# Fitting a minibinder to Rpo4

The site on Rpo4, a subunit of the DNA-directed RNA polymerase of Ignisphaera, mixes oily, aromatic and charged side chains. A binder must cover the nonpolar surface without crowding it or stranding polar groups away from water.

Target sequence, possibly one domain of the protein: MAYEVLEFHDIPNAVAKKLLEKYFQKLGGNVSELARAVMEYLDRVVKCDEDVAEELYNELKKYGFKEASISMILNIIPQSIDELKTLLVFEESIPDENVLKGIVEEINRSCSGKKA

Starting 74-residue minibinder: GLSKEEAIQLLRDMKEIAEFTGGIISNSLAVSVAYQASPKIRKEAAQILKDGKKEKKTAKEVIEELIELVEKQQ

The two are predicted to dock like this:
């Protein structure tokens, strides 16, 4: 089942939003009040389409980043190299600043239509 | 941003439904709420995420730690 596969991976909010939409639709109104607060949050903060987020996730893995780092990068959408560095606290080493700049630019280019 | 009170309530709502969502409410989702509540607690929230992944904590356990963290901030 799709839900149980996700227990082995940290996922970005864009993916969680899509999956929770499906999950809550199956339940009908049983949990609609509690689900509403979570879905409203996700509507406010998710900046990338789910498929874009999955593609970026796979690209970020190529740098050797841990899944939790990648998920937080895609959840926060860092606007600067300094902000990106704060999301790499799990990592043994940080790429050169020219690499970090490219990452910030690619993420923001890919998700630009979803800001505010 | 989220106010402190909004973040705590949202984390409580997430805690209530986490066990019913089969892992979709992940540790990173919960930690993102703390990030939105305050830049001052982001290092501590990141540490909670790191320790939770290393120790394989459930989202419910991580959420409880995050509520305490948000409650303590000024």
């Amino acid at each position: 089942m799709a839900y149980e596969v996700l227990e082995f991976h940290d996922i970005p909010n864009a993916v969680a939003k899509k999956l929770l939409e499906k999950y809550f639709q199956k339940l009908g109104g049983n949990v609609s009040e509690l689900a509403r607060a979570v879905m409203e949050y996700l509507d406010r903060v998710v900046k990338c389409d789910e498929d874009v987020a999955e593609e970026l996730y796979n690209e970020l893995k190529k740098y050797g980043f841990k899944e939790a780092s990648i998920s937080m990068i895609l959840n926060i959408i860092p606007q600067s190299i300094d902000e990106l560095k704060t999301l790499l606290v799990f990592e043994e080493s940080i790429p050169d600043e020219n690499v970090l700049k490219g990452i910030v630019e690619e993420i923001n280019r890919s998700c630009s239509g979803k800001k505010a | 941003g989220l106010s402190k009170e909004e973040a705590i309530q949202l984390l409580r709502d997430m805690k209530e439904i986490a066990e019913f969502t089969g892992g979709i409410i992940s540790n990173s989702l919960a930690v993102s709420v703390a990030y939105q509540a305050s830049p001052k607690i982001r290092k501590e929230a990141a540490q909670i995420l790191k320790d939770g992944k290393k120790e394989k904590k459930t989202a419910k356990e991580v959420i409880e730690e995050l509520i305490e963290l948000v409650e303590k901030q000024q």

All structures here, and all verdicts on whether a mutation helps, hurts or preserves binding, come from computation rather than measurement. Each variant is made from and compared with the parent, the best design so far. Mutations are always in the binder.

## L10→V + Y35→D + K53→H

Problem: Binder L10 lies against target A37, V38 and Y41, binder Y35 against target M72, I76 and L87, and binder K53 forms a salt bridge with target D10. What happens when all three change?

Solution: Predicted affinity falls sharply, and no reliable bound structure emerges. Aspartate on a nonpolar patch is a plausible cause, though the mutations cannot be separated.

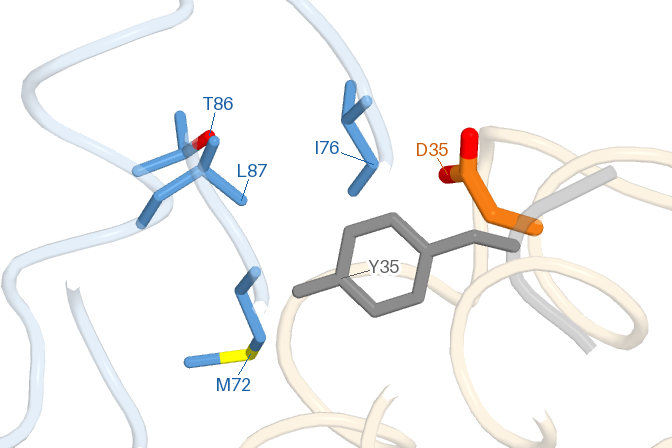
Y35→D near target M72, I76 and L87, with the old side chain gray, the new one orange and target residues blue. Throughout, dashed lines are the polar contacts of just the one model drawn; the text goes by what most predictions agree on, which may be fewer bonds.

## L29→I

Problem: Binder L29 rests on target Y41. How does its isomer fare?

Solution: The variant scores far below the parent and cannot be placed confidently. Isoleucine branches beside the backbone, which may fit poorly at this point in the second helix.

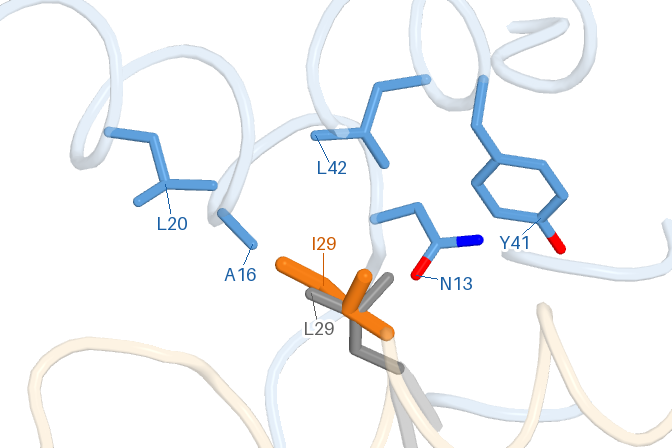
L29→I near target N13, Y41 and L42.

## I17→L + Y35→W + A46→L

Problem: Binder I17 touches target F24 and L34, binder Y35 covers target M72, I76 and L87, and binder A46 grazes target V89 and F90. What do these nonpolar replacements do?

Solution: They are predicted to strengthen binding, and this variant becomes the parent. Binder L17 meets target L34, A35 and V38; binder W35 covers target I76, T86 and L87; binder L46 reaches target M72, T86 and F90. Fuller nonpolar packing probably helps, but no single mutation can be credited.

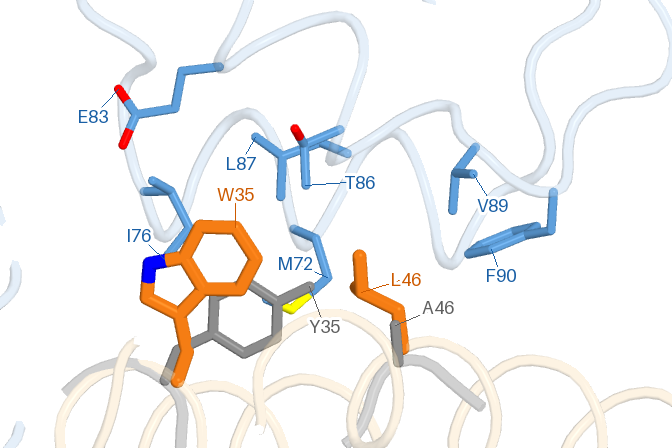
Y35→W and A46→L near target M72, I76, T86, L87 and F90.

## V31→F

Problem: Binder V31, in the second helix, touches target M72. What does an aromatic ring do here?

Solution: Predicted affinity falls. The ring adds target I76 and L87, but binder S28 loses its hydrogen bond to the backbone of target I11. Binder W35 already covers that patch, so crowding may be responsible.

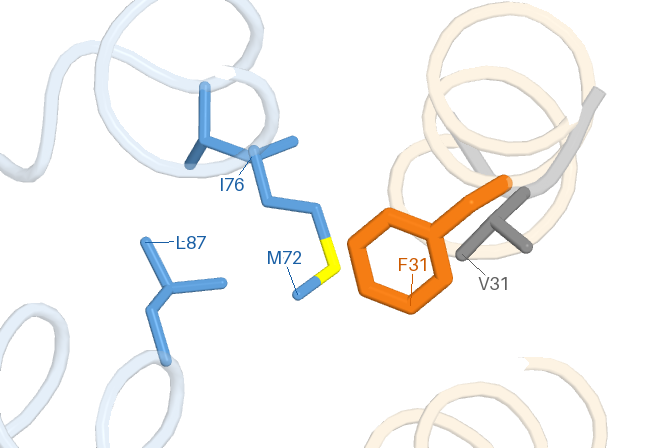
V31→F near target M72, I76 and L87.

## D13→P + L49→I + K50→M

Problem: Binder D13 contacts target L34, binder L49 lies on target A68 and M72, and binder K50 on target F90. How does this trio compare?

Solution: It is expected to be a much weaker binder. Binder P13 and M50 keep their partners, while I49 has no stable contact. That loss could contribute, as could proline distorting the first helix.

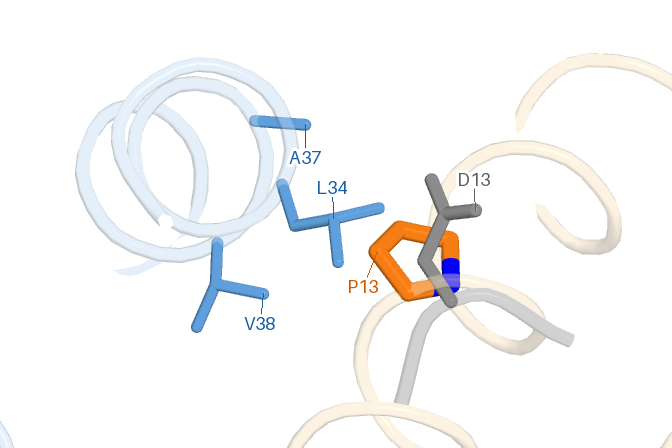
D13→P near target L34, A37 and V38.

## L10→M + G22→E + I25→T

Problem: Binder L10 covers target A37, V38 and Y41. In the binder's loop, G22 skims target L6 and E7, and I25 skims target V38. What follows from replacing them?

Solution: Predicted binding weakens greatly. Binder M10 loses target A37, E22 finds no lasting partner, and T25 only brushes target F8 and H9. Binder I24 also leaves target A16, suggesting a disturbed loop, although the cause is not isolated.

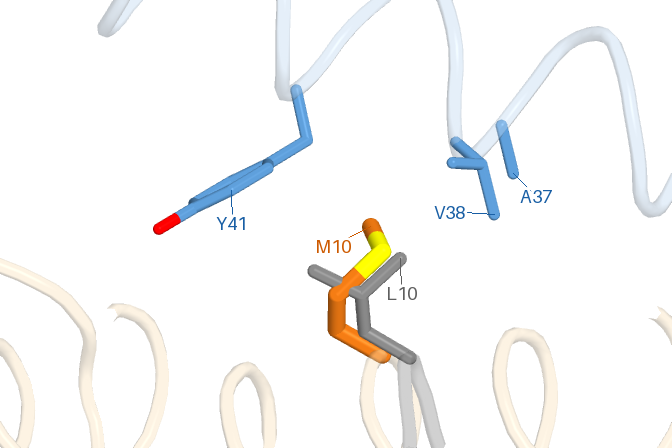
L10→M near target A37, V38 and Y41.

## L29→M

Problem: Binder L29 leans on target Y41. What does an unbranched side chain do here?

Solution: Predicted affinity rises, and the mutation joins the parent. Binder M29 packs against target N13 and L42 instead, while binder I25 gains target L20 and binder R42 pairs with target E83. Flexible methionine probably settles into space that suits leucine less well and isoleucine poorly.

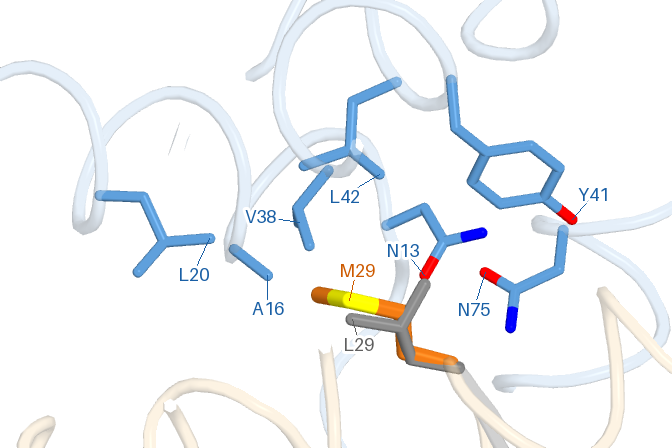
L29→M near target N13, Y41 and L42.

## K43→Q

Problem: Binder K43, in the third helix, lies against target T86. Does its charge matter?

Solution: The variant scores level with the parent and is not kept. Binder Q43 only grazes target T86 and V89, suggesting that neither the charge nor the contact contributes much.

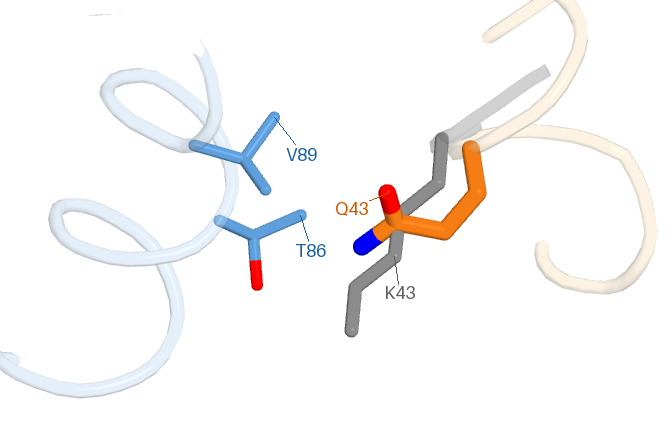
K43→Q near target T86 and V89.

## F20→Y

Problem: Binder F20 packs against target Y23 and shares a backbone hydrogen bond with it. What does an added hydroxyl do?

Solution: Predicted affinity holds steady, so the parent stays. Binder Y20 keeps the hydrogen bond but not the packing, and its hydroxyl seems to offer no advantage.

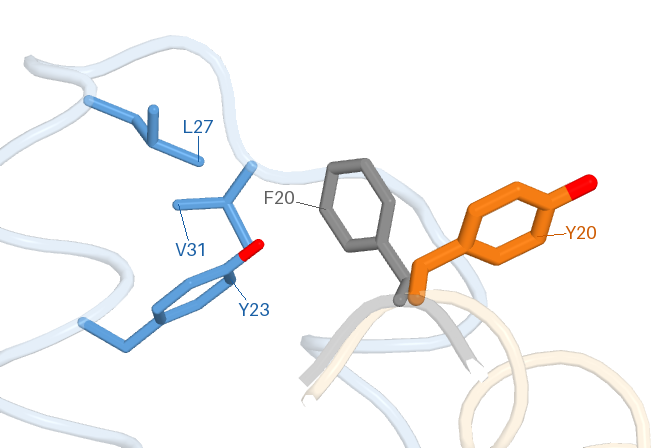
F20→Y near target Y23, L27 and V31.

## L17→V + F20→Y + W35→R

Problem: Binder L17 touches target F24, L34, A35 and V38, binder F20 meets target Y23, and binder W35 covers target I76, T86 and L87. How does this combination fare?

Solution: It is predicted to weaken binding severely, leaving no dependable bound arrangement. Since F20→Y alone is neutral, suspicion falls on the shorter valine and on arginine's charge against a largely oily patch.

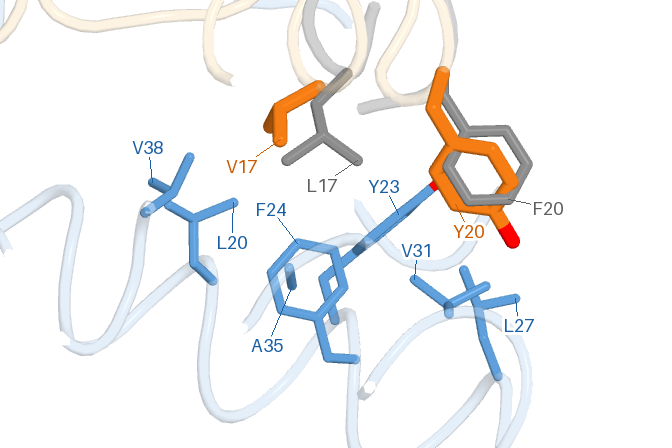
L17→V and F20→Y, overlaid on the parent's pose, near target Y23, F24, A35 and V38.

## L10→I + S28→I + K56→Q

Problem: Binder L10 sits on target A37, V38 and Y41, binder S28 hydrogen-bonds with target D10 and N75, and binder K56 has no regular partner. What is the net effect?

Solution: Predicted affinity barely moves, and the parent is retained. Binder I10 keeps only target Y41, Q56 stays unengaged, and I28 packs against target D10, A68, S71 and M72. New packing may offset the lost contacts.

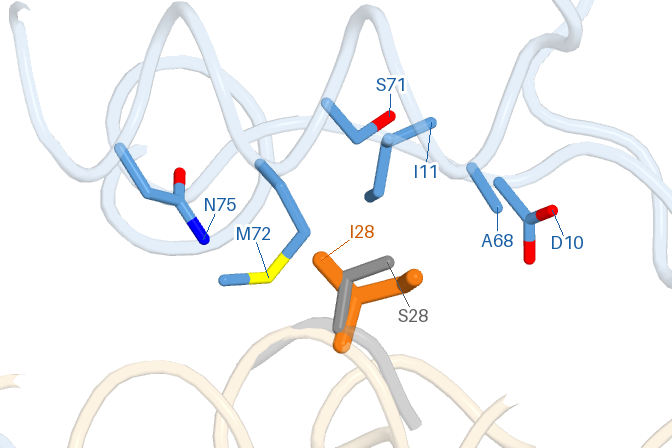
S28→I near target D10, A68, S71 and M72.

## L10→I + F20→L + W35→F

Problem: Binder L10 contacts target A37, V38 and Y41, binder F20 target Y23, and binder W35 target I76, T86 and L87. What happens when all three change but stay nonpolar?

Solution: The variant is expected to be a weaker binder. Binder I10 holds only target Y41, L20 abandons target Y23, and F35 trades target T86 for M72. Binder I24 also loses target A16 and L19. Thinner packing is a likely reason, with each mutation's share unknown.

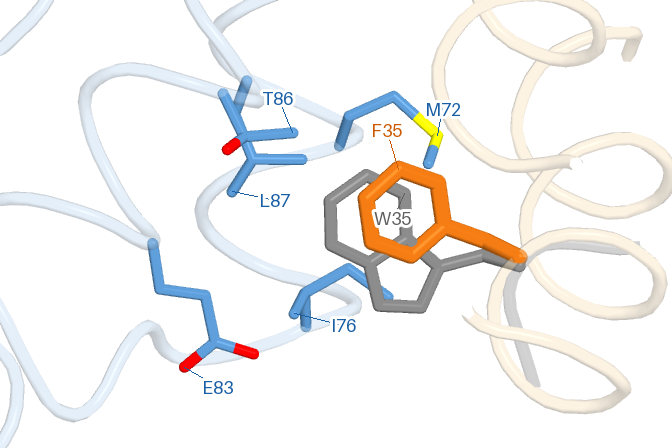
W35→F near target M72, I76, T86 and L87.

## S28→T

Problem: Binder S28 hydrogen-bonds with target D10 and N75. What does an extra methyl group do?

Solution: Binding is predicted to stay about the same, so serine remains. Binder T28 packs against target D10, A68, S71 and M72, and hydrogen-bonds to target N75 and the backbone of target I11. This position appears to accept either polar or nonpolar contacts.

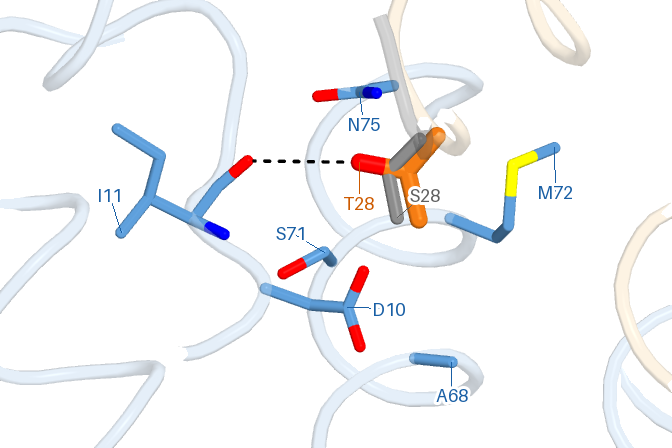
S28→T near target D10, I11, M72 and N75.

## G22→K

Problem: Binder G22, in the loop, makes no consistent target contact in this parent. What does lysine bring?

Solution: The variant roughly ties with the parent and is set aside. Binder K22 merely brushes target Y3 and L6, and probably stays mostly in water.

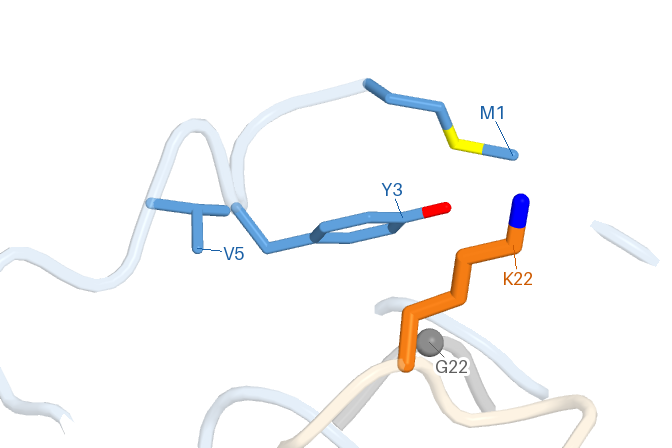
G22→K near target M1, Y3 and V5.

## L49→V

Problem: Binder L49, in the third helix, packs against target A68 and M72. How does a shorter side chain compare?

Solution: It scores below the parent. Binder V49 keeps target M72 and gains F90 but loses A68. The earlier isoleucine also lost target A68, so leucine's shape may reach it better than side chains branched beside the backbone.

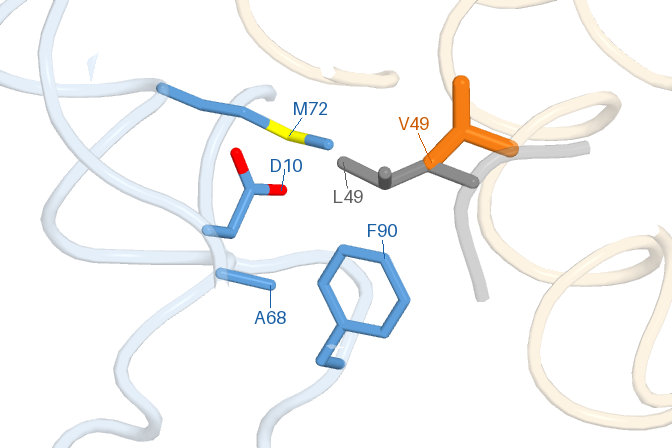
L49→V near target A68, M72 and F90.

## G1→E + L2→Q + V33→D

Problem: Binder G1 grazes target R44. Binder L2 and V33 both rest on target Y41, with V33 also making a backbone hydrogen bond to it. What do polar replacements do?

Solution: Predicted affinity drops steeply, and no credible complex forms in the model. Stripping nonpolar cover from target Y41 and setting a carboxylate beside it may be costly, though no mutation is tested alone.

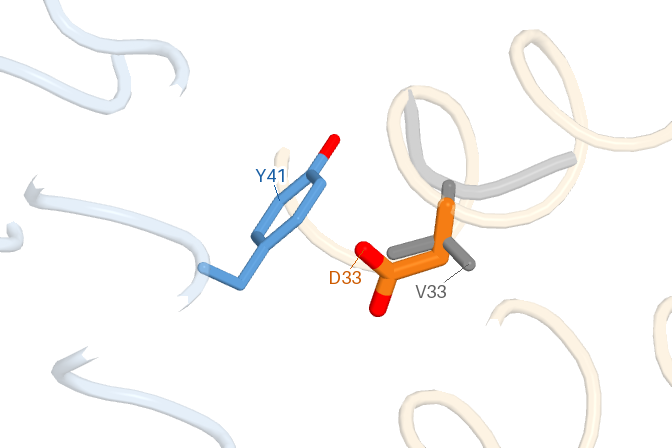
V33→D, overlaid on the parent's pose, near target Y41.

## L10→Y

Problem: Binder L10, in the first helix, packs against target A37, V38 and Y41. How does tyrosine fare?

Solution: Predicted affinity is essentially unchanged, and leucine stays. Binder Y10 keeps target Y41 and hydrogen-bonds to target R44, perhaps compensating for the lost packing on A37 and V38.

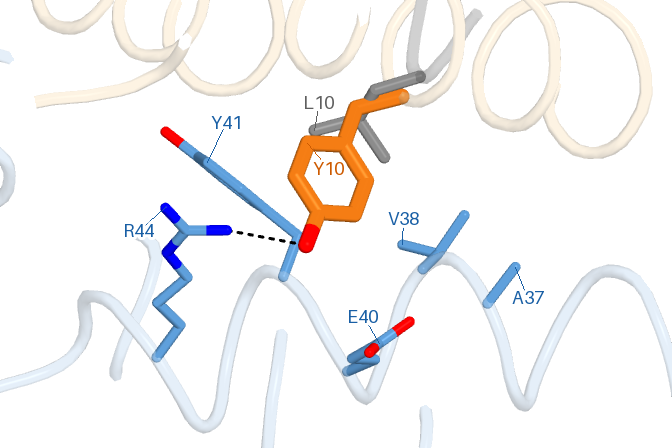
L10→Y near target A37, V38, Y41 and R44.

## The final design

The best design carries I17→L + L29→M + Y35→W + A46→L. It is expected to be a much stronger binder than the starting design, and its interface is modelled with confidence.

Final sequence: GLSKEEAIQLLRDMKELAEFTGGIISNSMAVSVAWQASPKIRKEALQILKDGKKEKKTAKEVIEELIELVEKQQ

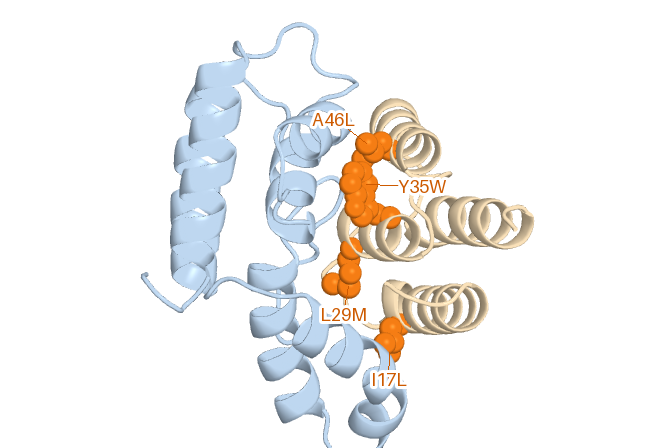
The final complex, with the target pale blue, the binder pale orange and the mutated side chains as orange spheres.

## What this target wants

The predictions favor well-fitted nonpolar side chains across neighboring patches. Binder L17 covers target F24, L34, A35 and V38, while binder L2, L10, M14 and V33 surround target Y41, to which binder S32 hydrogen-bonds. Flexible methionine at binder position 29, reaching target N13 and L42, is the one gain traced to a single mutation.

Around target M72, I76, T86, L87 and F90, the predictions favor a large aromatic at binder position 35, leucines at 46 and 49, and a small residue at 31. Binder positions 22, 28 and 43 tolerate some variety, and 10 and 20 accept tyrosine.

They argue against isoleucine at binder position 29, phenylalanine at 31 and valine at 49. On the weaker evidence of combined mutations, they also disfavor charges at 33 or 35, valine at 17, proline at 13, and the pairing of glutamate at 22 with threonine at 25. Extra contacts alone do not ensure higher predicted affinity, so each side chain should be judged by how it fits among its neighbors.